Substitutions in a minibinder against MESH1

The binder covers a mostly helical surface of guanosine-3',5'-bis(diphosphate) 3'-pyrophosphohydrolase MESH1, where a patch of leucines is bordered by lysines and other polar side chains. It is a 63-residue minibinder that meets this surface mainly through its first and third helices. All structures here are computed, and the effects on binding are estimates drawn from them that no experiment has tested.

Target sequence: MDSDAALLLEAADFAAFKHRDQRRKDTNSTPYINHPIGVARILSHEGGVTDIKVLQAALLHDTVEDTDTTLEELEAKFGEAVAGIVREVTDDKSLPKQERKRLQVEHAPHCSPQAKLVKLADKLYNLRDLNRCTPVGQLSLV

Starting binder sequence: SPFERLARAFNEEFREMVRMVASMAGLPPTDKKKVRAAAPDVFDGETADQVSDEFDFAAWLNQ

A model of the two together, with the target as the first chain:
Amino acid sequence: MDSDAALLLEAADFAAFKHRDQRRKDTNSTPYINHPIGVARILSHEGGVTDIKVLQAALLHDTVEDTDTTLEELEAKFGEAVAGIVREVTDDKSLPKQERKRLQVEHAPHCSPQAKLVKLADKLYNLRDLNRCTPVGQLSLV
Amino acid sequence: SPFERLARAFNEEFREMVRMVASMAGLPPTDKKKVRAAAPDVFDGETADQVSDEFDFAAWLNQ
């Protein structure tokens, strides 16, 4: 039986590799991996979440959406529960942006409690990122 | 619960964003329509795609 620390490191290592060439759009060009780590940290540190599958899903939540990772690859490596949570939080980028937003609102009440936690932590991380001086320095007031 | 804690944190952070934009634009933070219109890149642009607009995501998820 793998320890929780080993399971977290396995997901973090996988995500770090998949995101290795990606950067956040901030003044420091922060490596993208900081986002999924930050989302998982919000869940554990501020939310008190201890469910390792939820924390792994948070670490992996952008791999299908933003890399060449497939849900089948995630299921093979991390199991059905983790892959299922990632599926629930992954947008269909073949759709127009406004349709994706509408579907997100429409479907969120029906997603699992675990997916709701990951979605909320993701939104909180991004909102905090917007509130930092970096987004203000790029702000264009009318 | 974890969800309630994070939802409260989200709502507090959103209010802080509105106050920050209002202060920079010289607008009262209670006039959310004008505040949103003053910073479309923040509230309506590509950056906002990662954050809910005026929809209270946390309250809706608690229904």

Each mutant is made from the running best, initially the starting design, and compared with it. Substitutions are always in the binder, and target residues are identified as such.

1. What happens with P2G, which replaces a helix 1 proline resting against target G47 and V49? Result: The substitution is predicted to be neutral and is not kept. Glycine only grazes target G47, and binder W60 loses contact with target P109. The proline's packing appears to contribute little.

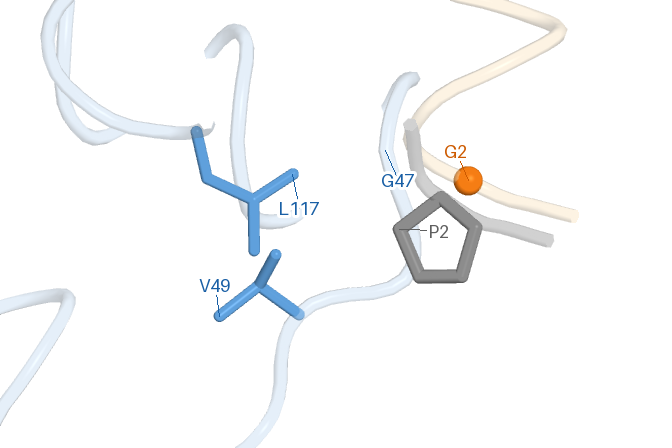
P2G near target G47, V49 and L117, with the old side chain in gray, the new one in orange and target residues in blue. The close-ups each come from a single predicted structure, whose polar contacts are dashed; the text follows the consensus of the predictions, so the two can differ.

2. Does Q50V matter, at a helix 3 glutamine with no steady target contact? Result: Affinity is expected to stay about the same, so the starting design stands. Valine merely brushes target K101, Q104 and K123, polar neighbors that probably offer a small hydrophobic group little burial.

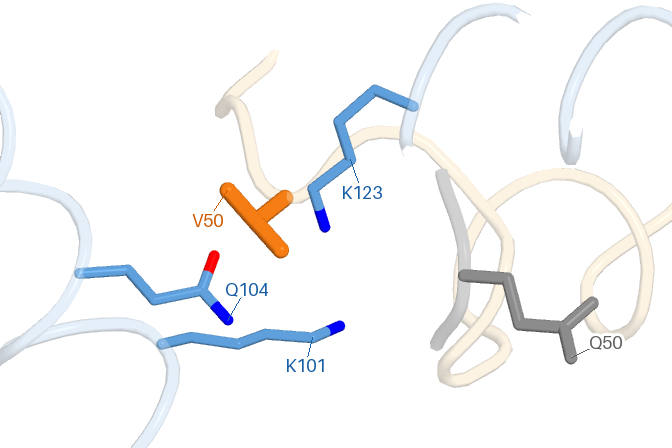
Q50V near target K101, Q104 and K123, with the old binder laid onto the new pose.

3. What does M20R do in helix 1, where methionine lightly touches target L130 and N131? Result: It is predicted to strengthen binding, and this mutant becomes the running best. Arginine lies against target N131 and hydrogen-bonds to it, also reaching the backbones of target N131 and T134. A long side chain tipped with hydrogen-bond donors seems to suit the exposed carbonyls near the end of this target helix.

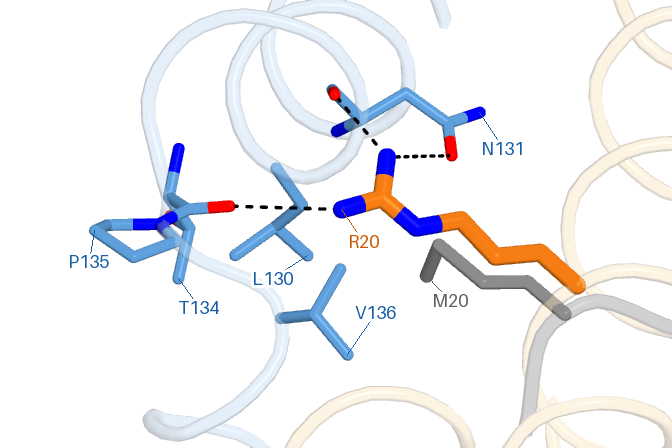
M20R with target L130, N131, T134, P135 and V136.

4. How do L6Y, E46Q, F57M and Q63V act together? In helix 1, L6 nestles among target I42, E46, G47 and L120. In helix 3, the binder's own E46 grazes target Q104 and K123, and F57 covers target L120 and K123, while terminal Q63 meets target P109. Result: The predicted effect is strongly negative, and nothing is kept. Tyrosine hydrogen-bonds to the backbone of target L43, methionine retains F57's partners, and Q46 and V63 make no lasting contact. Binder F10 loses target L120, so the bulkier tyrosine may disturb how helix 1 sits, though the other substitutions could share the blame.

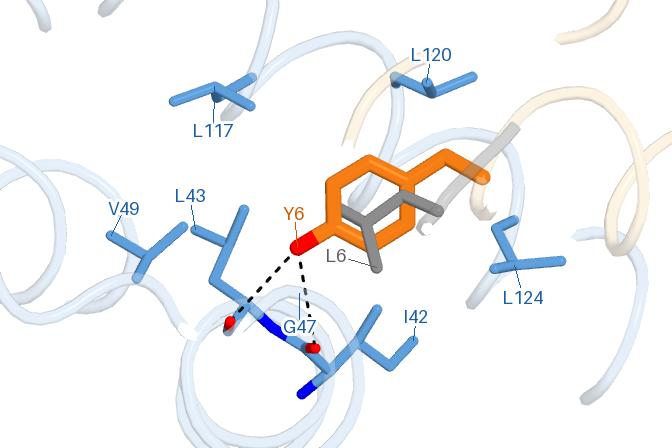
L6Y among target I42, L43, G47, L117 and L120.

5. What if Q50E puts a negative charge on the unengaged helix 3 glutamine? Result: The predicted effect is negligible, and Q50 stays. Glutamate only skims target K101, Q104 and K123, pairing with neither lysine. Binder E46 gains a salt bridge to target R100 while L61 loses target K116 and K119, changes that may offset each other.

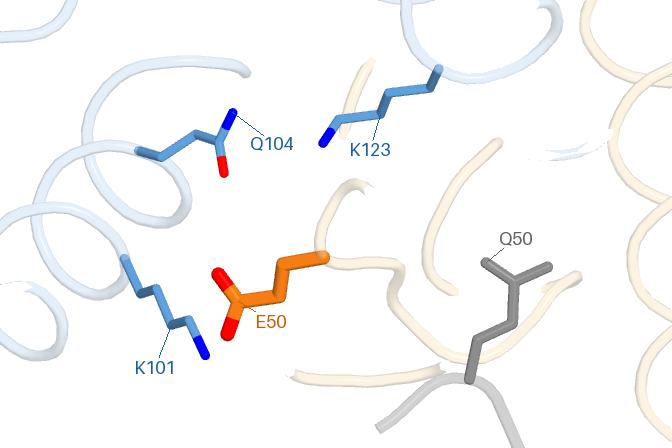
Q50E near target K101, Q104 and K123, with the old binder laid onto the new pose.

6. What follows from E13S with F43V? In helix 1, E13 contacts target L124, L127 and R128, forms a salt bridge with that arginine and hydrogen-bonds to target N131. Loop residue F43 has no regular target partner. Result: The pair is expected to enhance affinity greatly, and both enter the running best. Serine keeps target L127 and makes a backbone hydrogen bond with target N131. The binder shifts, bringing A9 onto target L124, E16 onto target N131 and binder E46 into a salt bridge with target K25. A smaller, uncharged residue may let helix 1 settle better on the leucines, but F43V could also drive the shift.

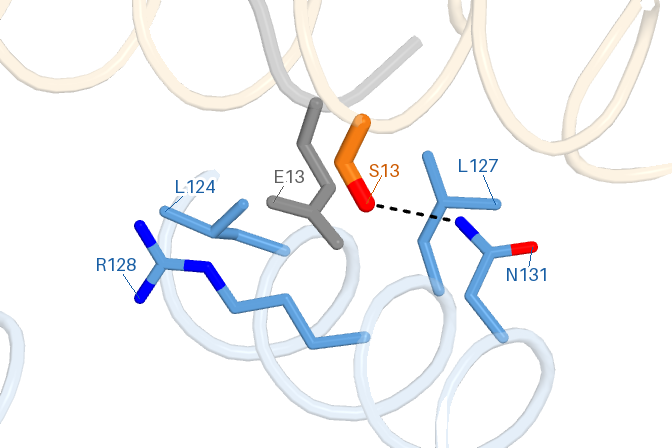
E13S with target L124, L127, R128 and N131.

7. How does the design respond to F3L, R20E, D56P and F57Y? In helix 1, F3 lies on target K116, L117 and L120, and R20 on target N131. In helix 3, D56 forms a salt bridge with target K101, and F57 meets target K119, L120 and K123. Result: This mutant is predicted to destabilize the complex severely and is dropped. In a shifted pose, L3 keeps only target L117, E20 grazes target T134, P56 loses the salt bridge, and Y57 retains target L120 and K123. Reduced hydrophobic cover, the lost charge pair and proline within a helix are all plausible causes.

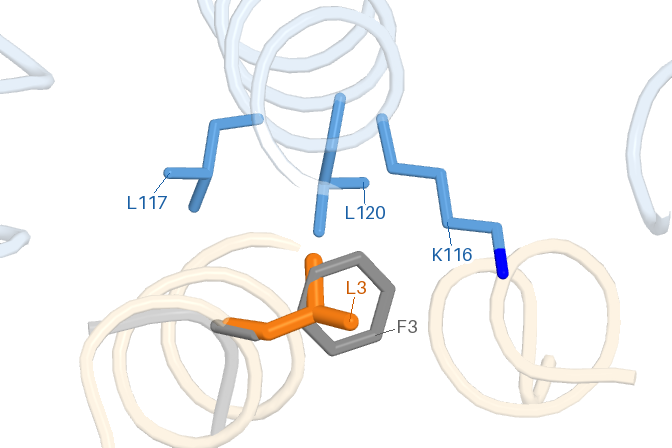
F3L with target K116, L117 and L120.

8. What comes of L6Y, F14I, D44K and W60Y? L6 sits against target I42, E46, G47 and L120, and F14, also in helix 1, grazes target L127. Loop residue D44 has no steady contact, and W60 in helix 3 rests on target A108 and K116. Result: The set is predicted to be highly deleterious, leaving the running best unchanged. The binder cannot be placed reliably, so no new contacts explain the loss. The recurrence of L6Y casts suspicion on it without isolating it.

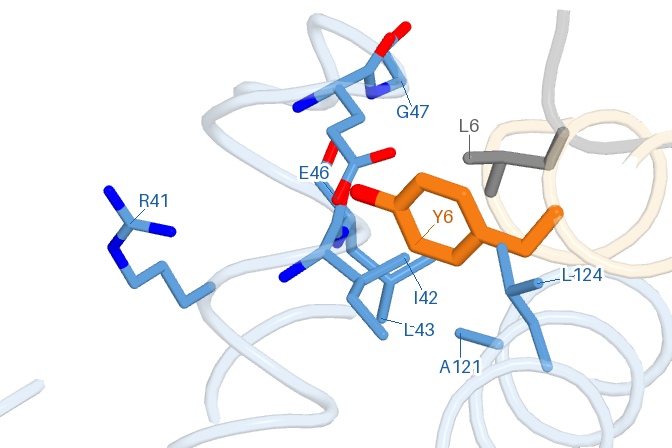
L6Y near target I42, L43, E46 and G47, with the mutant laid onto the earlier design's pose.

9. What about L6E, A9L, E16N and D44N? Along helix 1, L6 occupies its site by target I42 and L120, A9 touches target L124, and E16 touches target N131, while D44 is unengaged. Result: Affinity is expected to fall sharply, and none is carried forward. No dependable binding arrangement emerges. Burying a charge at position 6 or crowding position 9 could be responsible, an inference from chemistry alone.

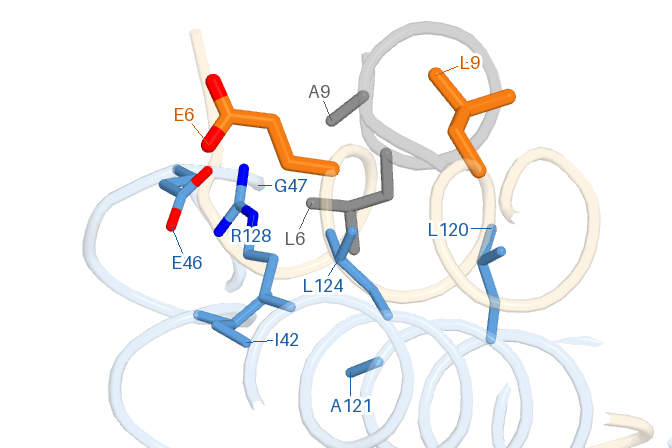
L6E and A9L near target I42, L120 and L124, with the mutant laid onto the earlier design's pose.

10. What is the effect of F10I with D44S? F10 in helix 1 spans target L120, K123, L124 and L127, whereas D44 has no steady partner. Result: The pair is predicted to weaken binding greatly and is discarded. Isoleucine reaches only target L120 and L124, the binder moves, and L6 loses target I42 and E46. The shorter, branched side chain probably cannot fill the space the ring covered.

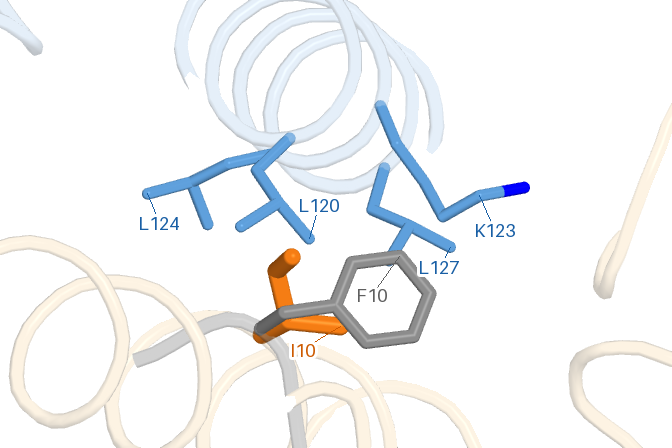
F10I with target L120, K123, L124 and L127.

11. And if F10I, removing the same ring, comes with D53Q, at a helix 3 aspartate that skims target K101 and K123? Result: The predicted effect is again strongly negative, and neither is kept. Isoleucine misses target L127, Q53 grazes target K123, and L6 once more loses target I42 and E46. Similar damage with different companions points to F10I as the likely cause.

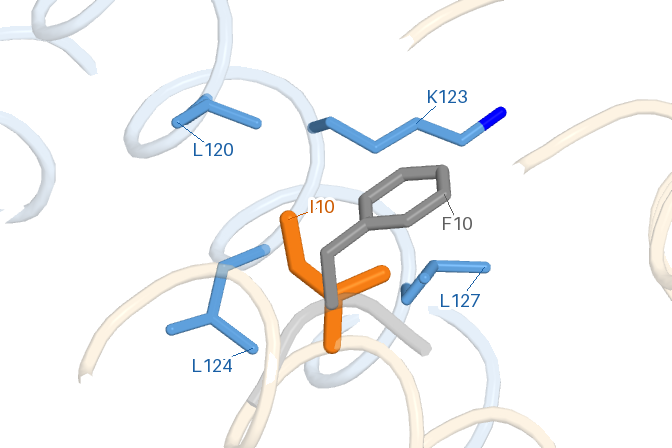
F10I beside target L120, K123, L124 and L127.

12. How do L6K, R20H, R36L and E46S fare? L6 fills its site by target I42 and L120, R20 leans on target N131, R36 in helix 2 has no lasting contact, and binder E46 pairs with target K25. Result: Together they are expected to reduce affinity drastically, so the running best holds. The binder's position is too uncertain to read contacts. A charge at position 6 and removal of the lysine's acidic partner are possible reasons.

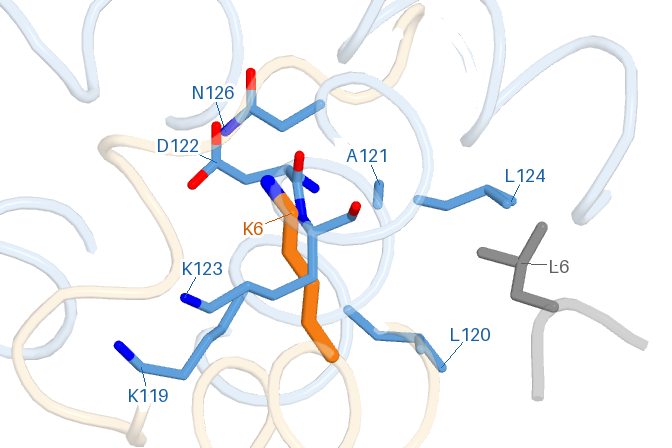
L6K near target L120, K123 and L124, with the mutant laid onto the earlier design's pose.

13. What do F14Y and D44L change, given that F14 only brushes target L127 and D44 is unengaged? Result: A large destabilization of the complex is predicted, and both are left behind. Tyrosine rests on target L127, and leucine grazes target Q104 and K123. The binder shifts, bringing P40 and V42 onto target L130 but losing the salt bridge to target K25 and Q50's hydrogen bond to the backbone of target N126. The added packing apparently does not repay the rearrangement, which either substitution might cause.

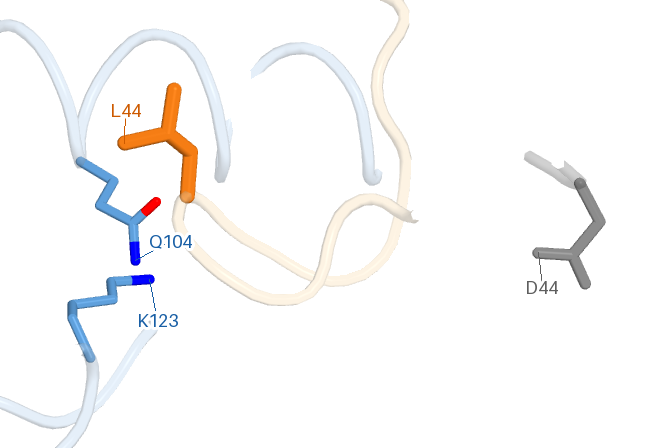
D44L near target Q104 and K123, with the old binder laid onto the new pose.

14. Does V51I make a difference in helix 3, where valine lightly touches target L130? Result: It is predicted to be neutral, and valine stays. Isoleucine touches the same leucine just as lightly, so its extra carbon seems to add no useful packing.

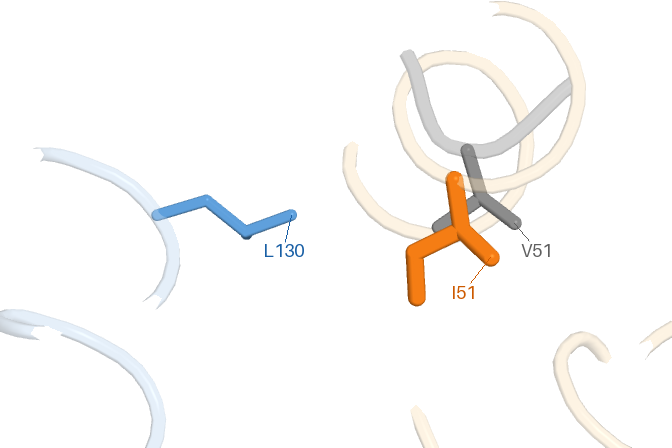
V51I with target L130.

15. What happens with A7K, E16Q, E54F and W60Q? In helix 1, A7 grazes target L120 and E16 meets target N131. In helix 3, E54 lies on target L127, and W60 on target A108 and K116. Result: The combination is predicted to be beneficial and becomes the running best. F54 spreads over target K123, N126, L127 and L130, and binder D53 gains a salt bridge to target K97. K7 and Q16 keep their predecessors' contacts, while Q60 only skims target V105. Replacing a charge with a ring beside the leucines is a plausible explanation, although no substitution is tested alone.

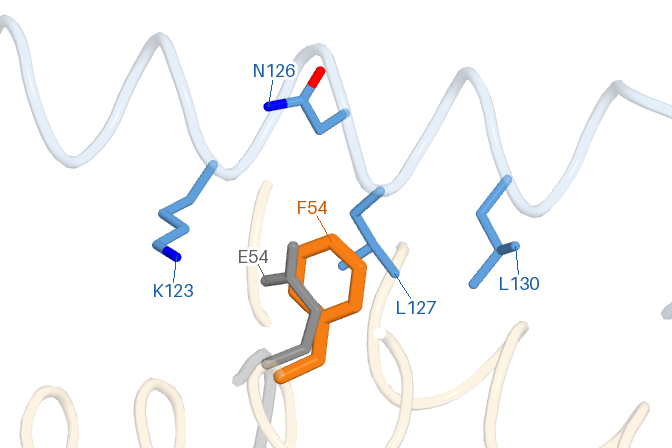
E54F with target K123, N126, L127 and L130.

16. What comes of R20E, M24Q, F54L and Q60L? In helix 1, R20 now only grazes target N131, and M24 has no steady contact. F54 covers target K123, N126, L127 and L130, and Q60 brushes target V105. Result: Predicted binding is essentially unchanged, and the running best stays. L54 keeps only target L127, and D53 loses its bridge to target K97. Meanwhile Q24 gains target L139, L60 settles on target V105, and E20 grazes target S140. Gains at the edges may balance the losses, or the ring at 54 may matter less than its contacts suggest.

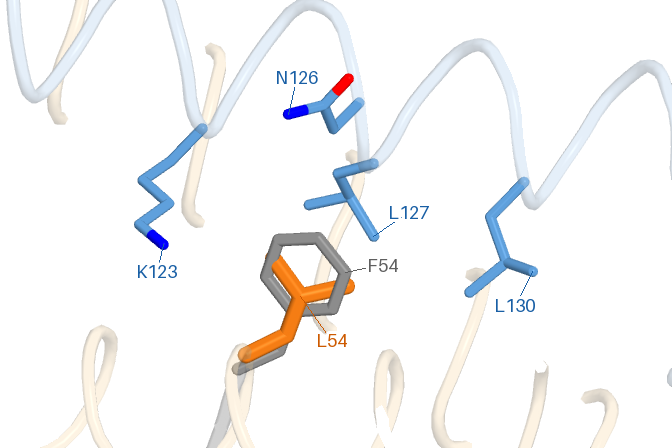
F54L with target K123, N126, L127 and L130.

The overall best is mutant 15, which carries A7K, E13S, E16Q, M20R, F43V, E54F and W60Q. It is predicted to bind far more strongly than the starting design, and its interface is modeled with confidence.

Final binder sequence: SPFERLKRAFNESFRQMVRRVASMAGLPPTDKKKVRAAAPDVVDGETADQVSDFFDFAAQLNQ

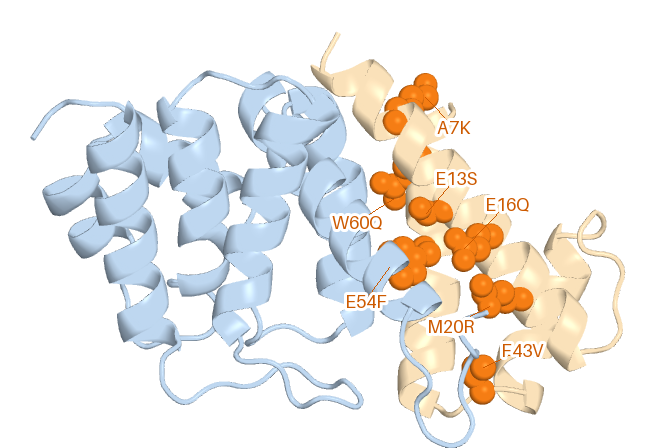
The whole final complex, with the target in pale blue, the binder in pale orange and side chains that differ from the start as orange spheres.

What does this target want from a binder? The predictions favor a hydrophobic face, made of binder F3, L6, A9, F10, M17, F54, F57 and L61, over target L117, L120, L124, L127 and L130. The case is clearest for phenylalanine at position 10 and leucine at 6: every mutant with isoleucine at 10, or tyrosine or a charge at 6, is predicted to bind far more weakly, though each carries other substitutions. Small serine at 13 and a hydrophobic residue at 54 are favored as parts of combinations.

Around that face, the predictions favor polar partners. Acidic binder E46, D49, D53 and D56 pair with target lysines K25, K97 and K101, R5 hydrogen-bonds to the backbone of target E46 and G47, and D44 and T47 meet target Q138. Arginine at 20 is predicted to help near target N131, though that contact later fades. The substitutions tried at 2, 50 and 51 change little. Beyond protecting positions 6 and 10, the predictions suggest caution about shrinking F3, putting proline in helix 3, or replacing F14, D44 or binder E46, all changes seen only in unfavorable combinations.